# Fitting a nanobody to the helices and strand edge of an FMN reductase

This site on an NAD(P)H-dependent FMN reductase from Sphingomonadaceae poses a mixed chemical problem. Helices bearing both acidic and basic side chains flank a strand with accessible backbone groups, and nonpolar patches lie among them. A binder has to cover those patches while compensating the polar groups for the water it displaces. All structures and outcomes here are computed predictions, untested by experiment.

Target sequence: MATTIGIIAGSAREGSLNVRLAELIAERLAQGGKAVWQASHADLDLPIFHGDLERTVFPAAALALKQRIAACDALVLVSPEYNSSVAPLLKNALDWASRSTGDEMALAVSAFRGKPVLLASATPGPGAGIRVLGHLRQIVQALQMLALPIELRVGNALAVFGGDVPDALTGQIALACDSLVDLAERLRP

Starting nanobody: QVQLVESGGGLVQAGGSLRLSCAASRRISSIYYMAWFRQAPGKEREFVAKIRWSDGSTTYGDSVKGRFTISRDKGKNTVYLQMDSLKPEDTAVYYCAALVATVTGGFREYSMYWGQGTQVTVSS

Predicted complex (target, then binder):
Amino acid sequence: MATTIGIIAGSAREGSLNVRLAELIAERLAQGGKAVWQASHADLDLPIFHGDLERTVFPAAALALKQRIAACDALVLVSPEYNSSVAPLLKNALDWASRSTGDEMALAVSAFRGKPVLLASATPGPGAGIRVLGHLRQIVQALQMLALPIELRVGNALAVFGGDVPDALTGQIALACDSLVDLAERLRP
Amino acid sequence: QVQLVESGGGLVQAGGSLRLSCAASRRISSIYYMAWFRQAPGKEREFVAKIRWSDGSTTYGDSVKGRFTISRDKGKNTVYLQMDSLKPEDTAVYYCAALVATVTGGFREYSMYWGQGTQVTVSS
């Protein structure tokens, strides 16, 4: 069976720089023969996580997302930088998907534990998401994931995506995707 | 289910031209882009050109810029590669590819489909 990679971008709006980065990553992975899924805006349109909601009405969309994450071999997380940090859409999706369900032990983080992850960000300015990816790295560490040392950071992304994607960026995407796939395939049972 | 059928390959003298076509055997409503790749014996598969299905924007590999032109006919689900000023180095099997994005259970799923390839041989 093909190695399966899931992609979650913390912005679903049309024209989003981070959706465009997610699409470029998906293209490269699919070209390499991998099965690739990407969460839609509807899959991420979850109520803000609250312990009372978890106990009474666990959203079906959150369970579906968790099941997709649990089943894939590796994850790609793409976030814009909002106030130097992770976009709320992405953070909330991770908060919901990390909750124990069914007969899982509390705090098992079973959908995430041991799963390779590539972190990526695109920003309109030159900052390239260095701060958001630092925060996201701490989050995925708490989820017990295996974050790649390579990150994809795209600064000045309006200009970068406004024409032909530079060969340097295409090469960086290829290297990051190949590294993620290599780790995921070495860990497959 | 989805089949890509290439045509237009053959033998041509250096400096000549060929036009490749690739048609999907079934109508596909979810094509994200179509592309051409090539592979010479003993070499890795090389990107040649791609065209985004929605807006027709094109991207070319460095070795073919200025000589090759990719185009599409959305009504026929067909992509074309016009190859001009051919060189012996262009000799390869040319593969058509389509990246398709579908929605399954609310998630977008990406699949790459490949044709069987068509031989292009450029003699000196």
């Amino acid at each position: 069976m093909a190695t399966t990679i899931g992609i979650i971008a913390g912005s679903a709006r049309e024209g989003s720089l981070n959706v465009r980065l997610a699409e470029l990553i998906a293209e490269r992975l699919a070209q390499g023969g991998k099965a690739v899924w990407q969460a839609s805006h509807a899959d991420l349109d979850l109520p803000i996580f609250h312990g009372d909601l978890e106990r009474t009405v666990f959203p079906a969309a959150a369970l579906a997302l968790k099941q997709r994450i649990a089943a894939c071999d590796a994850l790609v997380l793409v976030s814009p930088e909002y106030n130097s940090s992770v976009a709320p859409l992405l953070k909330n999706a991770l908060d919901w998907a990390s909750r124990s369900t069914g007969d899982e032990m509390a705090l098992a983080v079973s959908a995430f534990r041991g799963k390779p992850v590539l972190l990526a960000s695109a920003t309109p300015g030159p900052g390239a998401g260095i701060r958001v990816l630092g925060h996201l790295r701490q989050i995925v560490q708490a989820l017990q994931m295996l974050a790649l040392p390579i990150e994809l950071r795209v600064g000045n992304a309006l200009a970068v995506f406004g024409g032909d994607v530079p060969d340097a960026l295409t090469g960086q995407i290829a290297l990051a995707c190949d590294s993620l796939v290599d780790l995921a395939e070495r860990l497959r049972p | 289910q989805v089949q890509l059928v290439e045509s237009g390959g053959g033998l041509v003298q250096a400096g000549g031209s060929l036009r490749l076509s690739c048609a999907a055997s079934r109508r596909i409503s979810s094509i994200y882009y179509m592309a051409w790749f090539r592979q010479a014996p003993g070499k890795e598969r090389e990107f040649v050109a791609k065209i985004r299905w929605s807006d027709g924007s094109t991207t070319y590999g460095d070795s073919v810029k200025g000589r090759f032109t990719i185009s599409r006919d959305k009504g026929k689900n067909t992509v074309y590669l016009q190859m001009d000023s051919l060189k012996p180095e262009d000799t390869a099997v040319y593969y058509c590819a389509a990246l398709v994005a579908t929605v399954t259970g609310g998630f977008r799923e990406y699949s790459m489909y490949w044709g069987q390839g068509t031989q292009v041989t450029v003699s000196s």

Numbering is sequential along each chain and follows no antibody scheme. At the start, the binder's CDR3 runs along the strand, with Arg108 and Tyr110 making backbone hydrogen bonds to target Gln38 and Val36. On one side, binder Phe107 lies against target Trp37 and Leu65. On the other, CDR1 and CDR2 face the helix bearing target Glu23 and Glu27. Each step edits the template, the best design so far, and is compared with it.

## Arg52Asp, Leu99Asn and Tyr110Val

The predicted effect of Arg52Asp, Leu99Asn and Tyr110Val on affinity is strongly detrimental, so the template stands. In it, binder Arg52 forms a salt bridge with target Glu23, Leu99 rests on target Glu27, and Tyr110 covers target Ala26 and Val36. The variant cannot be placed reliably, but charge repulsion and lost packing are plausible causes.

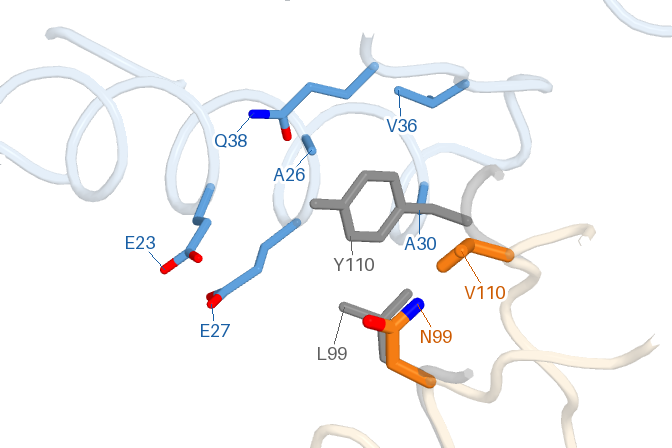
Tyr110Val and Leu99Asn are overlaid on the template's pose near target Ala26, Glu27 and Val36, with old side chains gray, new ones orange and target residues blue. In every panel, a dashed line is a polar contact in that particular model; the discussion ignores those that don't recur across predictions.

## Tyr32Leu, Thr104Asp and Tyr110Trp

Together, Tyr32Leu, Thr104Asp and Tyr110Trp are predicted to stabilize the complex, and all enter the template. Binder Trp110 keeps the tyrosine's hydrogen bonds and extends its packing to target Glu23, Glu27 and Gln38, while binder Tyr33 gains a hydrogen bond to Glu27. Leu32 loses hold of that helix, and Asp104 only grazes target Arg68. The broader indole probably outweighs these losses, though its contribution is not isolated.

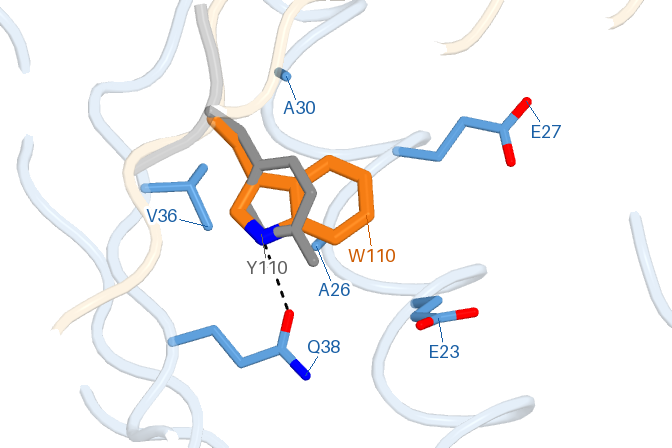
Tyr110Trp is shown with target Glu23, Ala26, Glu27, Val36 and Gln38.

## Leu99His, Phe107Lys and Glu109Gln

Relative to the template, Leu99His, Phe107Lys and Glu109Gln greatly weaken the modelled association and are dropped. No dependable pose emerges. Lysine puts a charge where the phenyl ring meets target Trp37, Leu65 and Arg68, and glutamine cannot keep the salt bridge to Arg68, so that side of the interface may suffer twice.

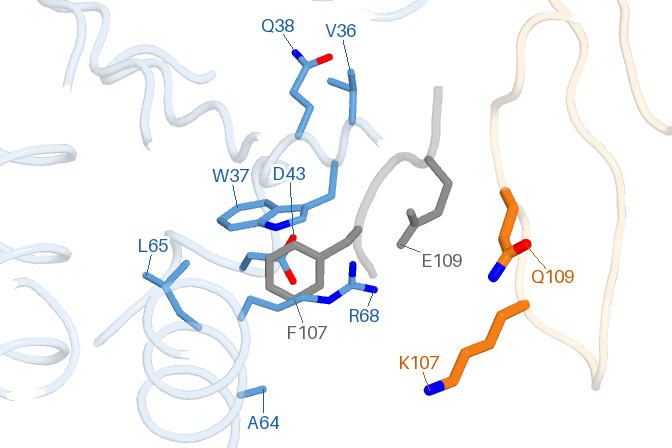
Phe107Lys and Glu109Gln are overlaid on the template's pose near target Trp37, Leu65 and Arg68.

## Lys50Arg, Thr59His and Glu109Arg

Introducing Lys50Arg, Thr59His and Glu109Arg decreases the predicted affinity, and the template stays. Binder position 50 loses its salt bridge to target Glu27 despite remaining positive, and binder Tyr33 loses its hydrogen bond there. Arg109 now confronts target Arg68 with a like charge. Position 59 has no lasting contact before or after.

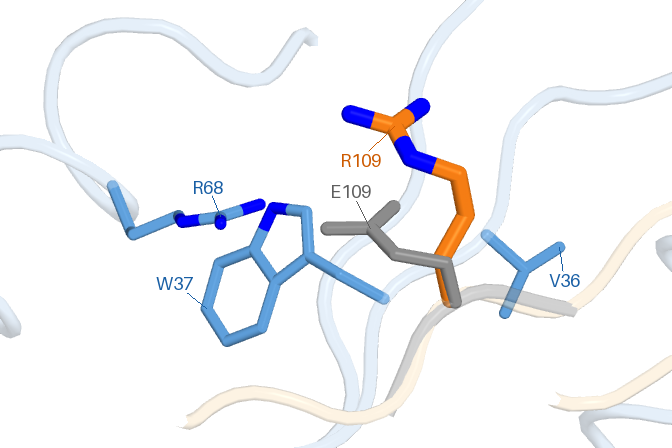
Glu109Arg is shown with target Val36, Trp37 and Arg68.

## Tyr33Arg, Phe107Tyr and Glu109Lys

The expected effect of Tyr33Arg, Phe107Tyr and Glu109Lys on affinity is severely detrimental, and none is kept. Arg33 pairs with target Glu27 but approaches the positive target Arg20, and binder Trp110 slips off Glu27. Lys109 forfeits the bridge to target Arg68. Tyr107 retains the ring's contacts, so the charges look the likelier problem, although burying a hydroxyl could also cost something.

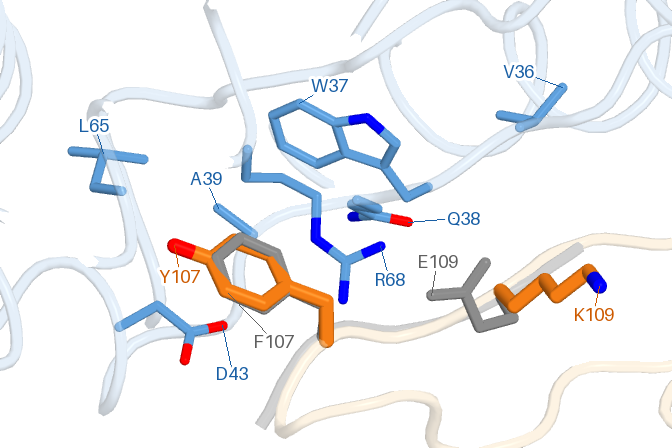
Phe107Tyr and Glu109Lys are shown with target Val36, Trp37, Leu65 and Arg68.

## Arg108Pro, Glu109Lys and Trp110Phe

Arg108Pro, Glu109Lys and Trp110Phe greatly destabilize the modelled complex and are discarded. The variant's placement is uncertain, but every edit falls in the segment that pairs with the target strand. Proline has no amide hydrogen to offer, lysine reverses the charge facing target Arg68, and phenylalanine's ring cannot donate a hydrogen bond to target Gln38.

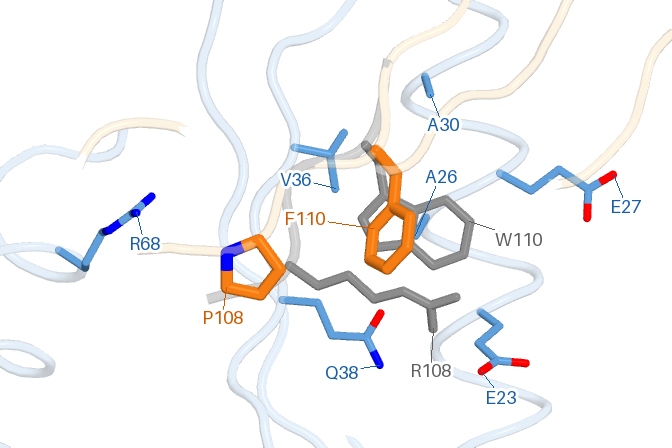
Trp110Phe and Arg108Pro are overlaid on the template's pose near target Glu23, Val36 and Gln38.

## Tyr33Lys and Gly105Lys

Compared with the template, Tyr33Lys and Gly105Lys strengthen the predicted association, and both are carried forward. Lys33 still lies against target Glu27 and replaces the hydrogen bond with a salt bridge, while binder Arg108 gains packing against target Gln38. Lys105 finds no steady partner, which makes the new charge pair the more plausible contributor.

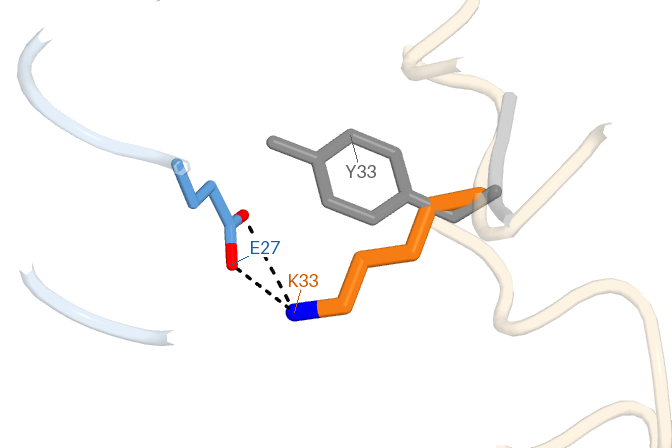
Tyr33Lys is shown with target Glu27.

## Thr59Asp, Leu99Thr and Arg108Gln

Introducing Thr59Asp, Leu99Thr and Arg108Gln sharply lowers the computed affinity, so the template is retained. With no trustworthy pose, the reasons are inferred: glutamine gives up the salt bridge to target Glu23, threonine offers target Glu27 less surface, and aspartate brings negative charge toward target Asp164.

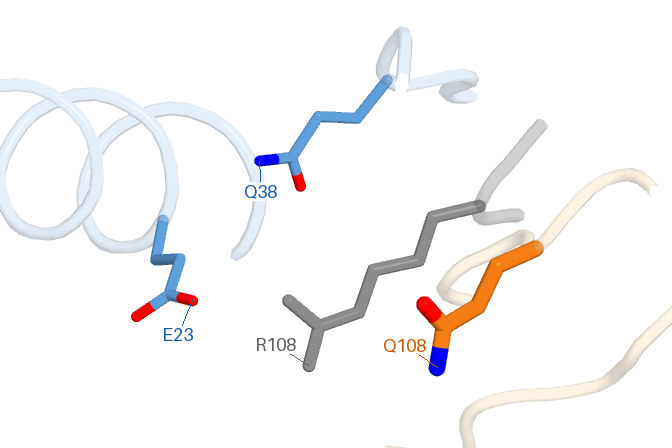
Arg108Gln is overlaid on the template's pose near target Glu23 and Gln38.

## Lys105Asp, Phe107Leu and Arg108Lys

Lys105Asp, Phe107Leu and Arg108Lys are predicted to destabilize the complex severely and are set aside. The binder finds no convincing position, even though leucine is still hydrophobic and lysine still positive. The flat ring against target Trp37, or arginine's reach toward target Glu23, may matter beyond general chemical class.

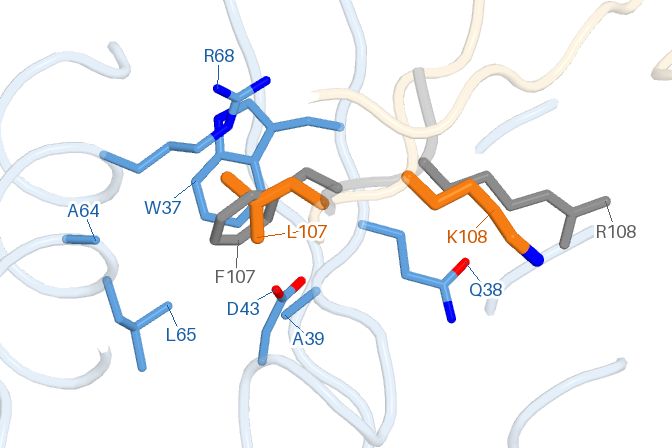
Phe107Leu and Arg108Lys are shown with target Trp37, Gln38, Leu65 and Arg68.

## Lys50Tyr and Arg108Leu

Against the template, Lys50Tyr and Arg108Leu greatly weaken the computed association and are rejected. The salt bridges these positions made to target Glu27 and Glu23 disappear, and the binder docks differently, with Tyr50 on target Ala159 and Gly162 and Leu108 on target Gln172. Those charge pairs probably help set its orientation.

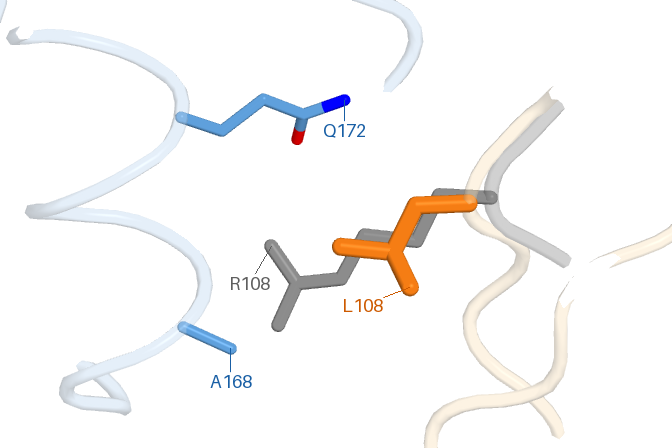
Arg108Leu is shown near target Ala168 and Gln172, with the template overlaid on the variant's pose.

## Ile28Thr, Leu32Tyr and Lys33Asn

Introducing Ile28Thr, Leu32Tyr and Lys33Asn increases the predicted affinity, and this variant becomes the template. The restored Tyr32 again touches and hydrogen-bonds to target Glu23. Asn33 exchanges the salt bridge to target Glu27 for a hydrogen bond, binder Trp110 loses its packing there, and Thr28 stays clear of the target. Regaining Glu23 may more than repay those losses.

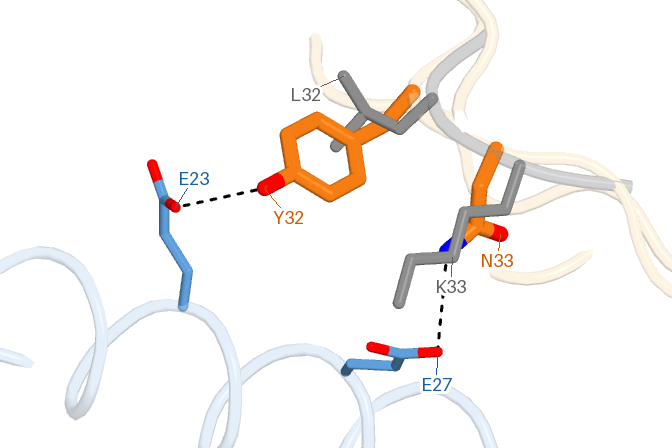
Lys33Asn and Leu32Tyr are shown with target Glu23 and Glu27.

## Leu99Arg, Phe107Val and Arg108Lys

The modelled effect of Leu99Arg, Phe107Val and Arg108Lys on affinity is highly detrimental, and the template holds. The binding mode is unresolved. Valine is probably too short to span target Trp37 and Leu65, lysine may reach target Glu23 less well, and any attraction between Arg99 and target Glu27 fails to compensate.

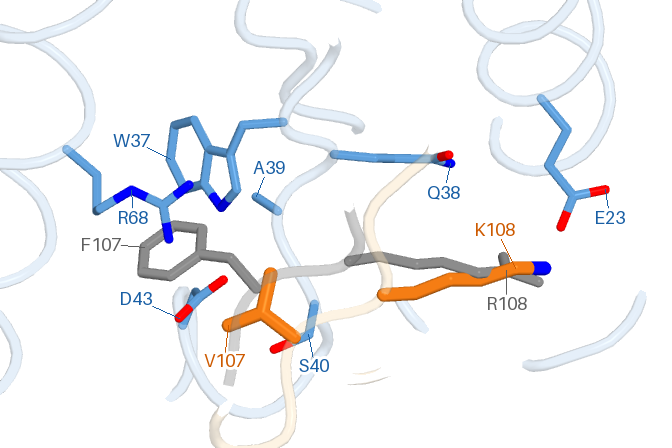
Phe107Val and Arg108Lys are shown with target Glu23, Trp37, Gln38 and Arg68.

## Phe107Ile and Arg108Tyr

Phe107Ile and Arg108Tyr strongly destabilize the predicted complex and are left behind. Ile107 still touches target Trp37, Asp43 and Arg68 but misses Ala39 and Leu65. Tyr108 keeps the backbone pairing with target Gln38 and loses the bridge to Glu23. Binder Gly106 even gains a main-chain pairing with target Ser40, suggesting that backbone bonds cannot make up for the side chains.

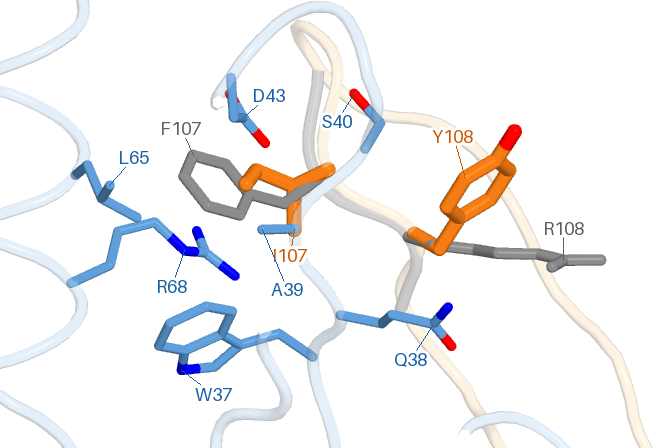
Phe107Ile and Arg108Tyr are shown with target Trp37, Gln38, Ser40 and Leu65.

## Phe107Asn and Glu109Asp

Relative to the template, Phe107Asn and Glu109Asp greatly weaken the expected association, and neither is adopted. The binder shifts, and Asn107 hydrogen-bonds to target Trp37, Asp43 and the Ser40 backbone while surrendering most of the ring's packing. The shorter Asp109 no longer pairs with target Arg68. New polar contacts seem a poor exchange here.

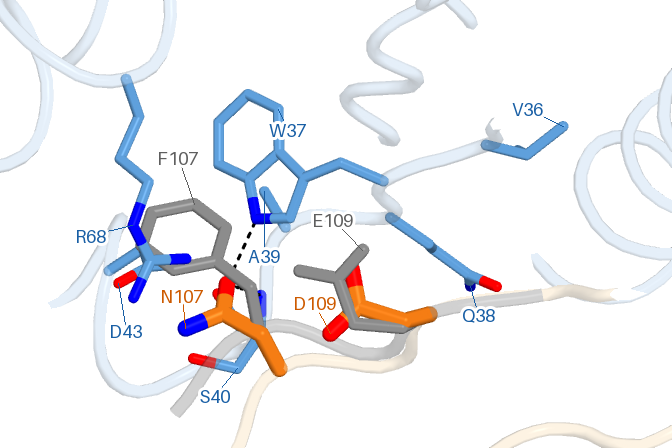
Phe107Asn and Glu109Asp are shown with target Trp37, Ser40, Asp43 and Arg68.

## Arg52Met and Leu99His

Introducing Arg52Met and Leu99His cuts the predicted affinity steeply, leaving the template as it is. By now binder Arg52 has no salt bridge and merely sits near target Arg20, so removing its charge looks harmless. Suspicion falls on losing the leucine against target Glu27, but without a credible pose the contacts cannot settle it.

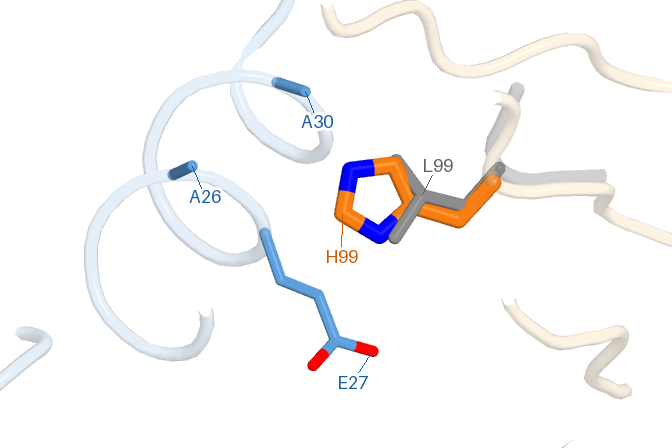
Leu99His is shown with target Ala26, Glu27 and Ala30.

## Gly106Arg, Phe107Trp and Met112Lys

The computed effect of Gly106Arg, Phe107Trp and Met112Lys on affinity is strongly detrimental, and they are dropped. Arg106 adds packing on target Asp43 and Ala64, and Trp107 trades target Ala39 for Ala64. Lys112 loses target Ala30, and binder Phe37 loses target Gln31. These modest changes do not readily explain so large a loss, though loop strain or a partly buried lysine might.

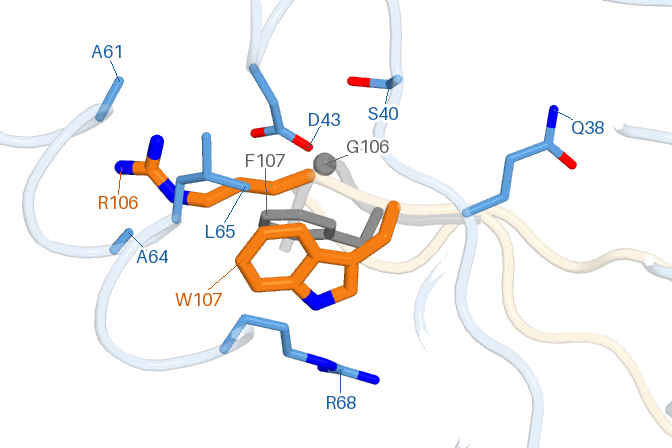
Phe107Trp and Gly106Arg are shown with target Ser40, Asp43, Ala64 and Leu65.

## Leu99Val and Phe107Glu

Leu99Val and Phe107Glu are expected to destabilize the complex greatly and are not retained. No reliable arrangement is found. Glutamate would put a charge on a largely nonpolar patch beside target Asp43, while valine shortens the side chain resting on target Glu27.

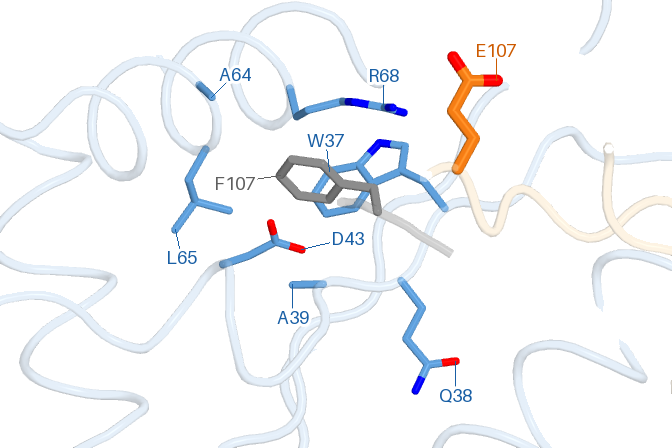
Phe107Glu is overlaid on the template's pose near target Trp37, Asp43, Leu65 and Arg68.

## Leu99Ala, Gly106Glu and Arg108Ile

Compared with the template, Leu99Ala, Gly106Glu and Arg108Ile severely weaken the predicted association and are discarded. The pose is undetermined. Alanine presumably loses packing on target Glu27, isoleucine cannot form a salt bridge with target Glu23, and glutamate may repel target Asp43.

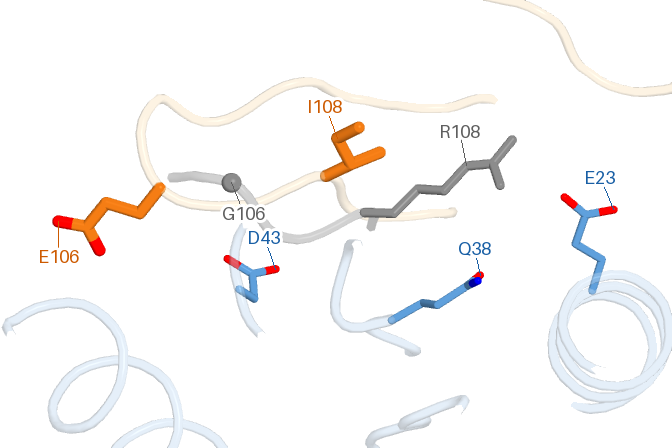
Arg108Ile and Gly106Glu are overlaid on the template's pose near target Glu23, Gln38 and Asp43.

## The resulting design

The best design carries Ile28Thr, Tyr33Asn, Thr104Asp, Gly105Lys and Tyr110Trp, and is predicted to bind far better than the start. Its interface is modelled with confidence, and binder Asp104 now forms a salt bridge with target Arg68.

Final sequence: QVQLVESGGGLVQAGGSLRLSCAASRRTSSIYNMAWFRQAPGKEREFVAKIRWSDGSTTYGDSVKGRFTISRDKGKNTVYLQMDSLKPEDTAVYYCAALVATVDKGFREWSMYWGQGTQVTVSS

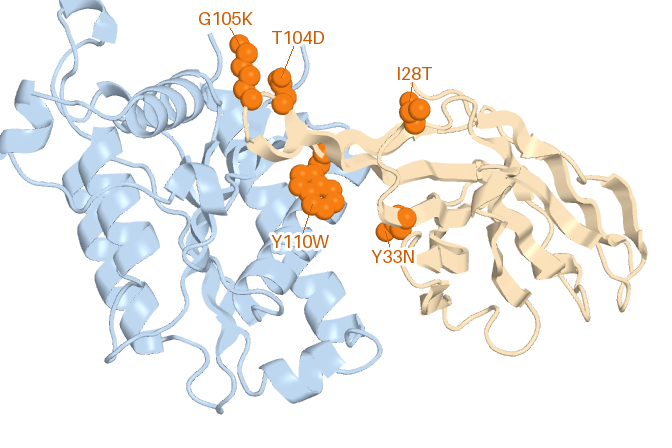
The final complex is shown with the target pale blue, the binder pale orange and side chains that differ from the start as orange spheres.

## What this target wants

The predictions favor a CDR3 that pairs with the target strand and grips the surface on both sides. Because edits always come in groups, each position's role is inferred. Binder position 107 is best served by phenylalanine against target Trp37 and Leu65, 108 by arginine reaching target Glu23, and 110 by a broad aromatic, preferably tryptophan. Binder Glu109 and Asp104 complement target Arg68.

Along the acidic helix, the models favor binder Lys50 and Leu99 at target Glu27, hydrogen-bonding side chains at binder positions 32 and 33, and Met112 over target Ala30 and Gln31. They argue against a positive charge at binder position 109, and against replacing Leu99, Phe107 or Arg108: every variant that alters one of these fares far worse, even when the substitution looks conservative.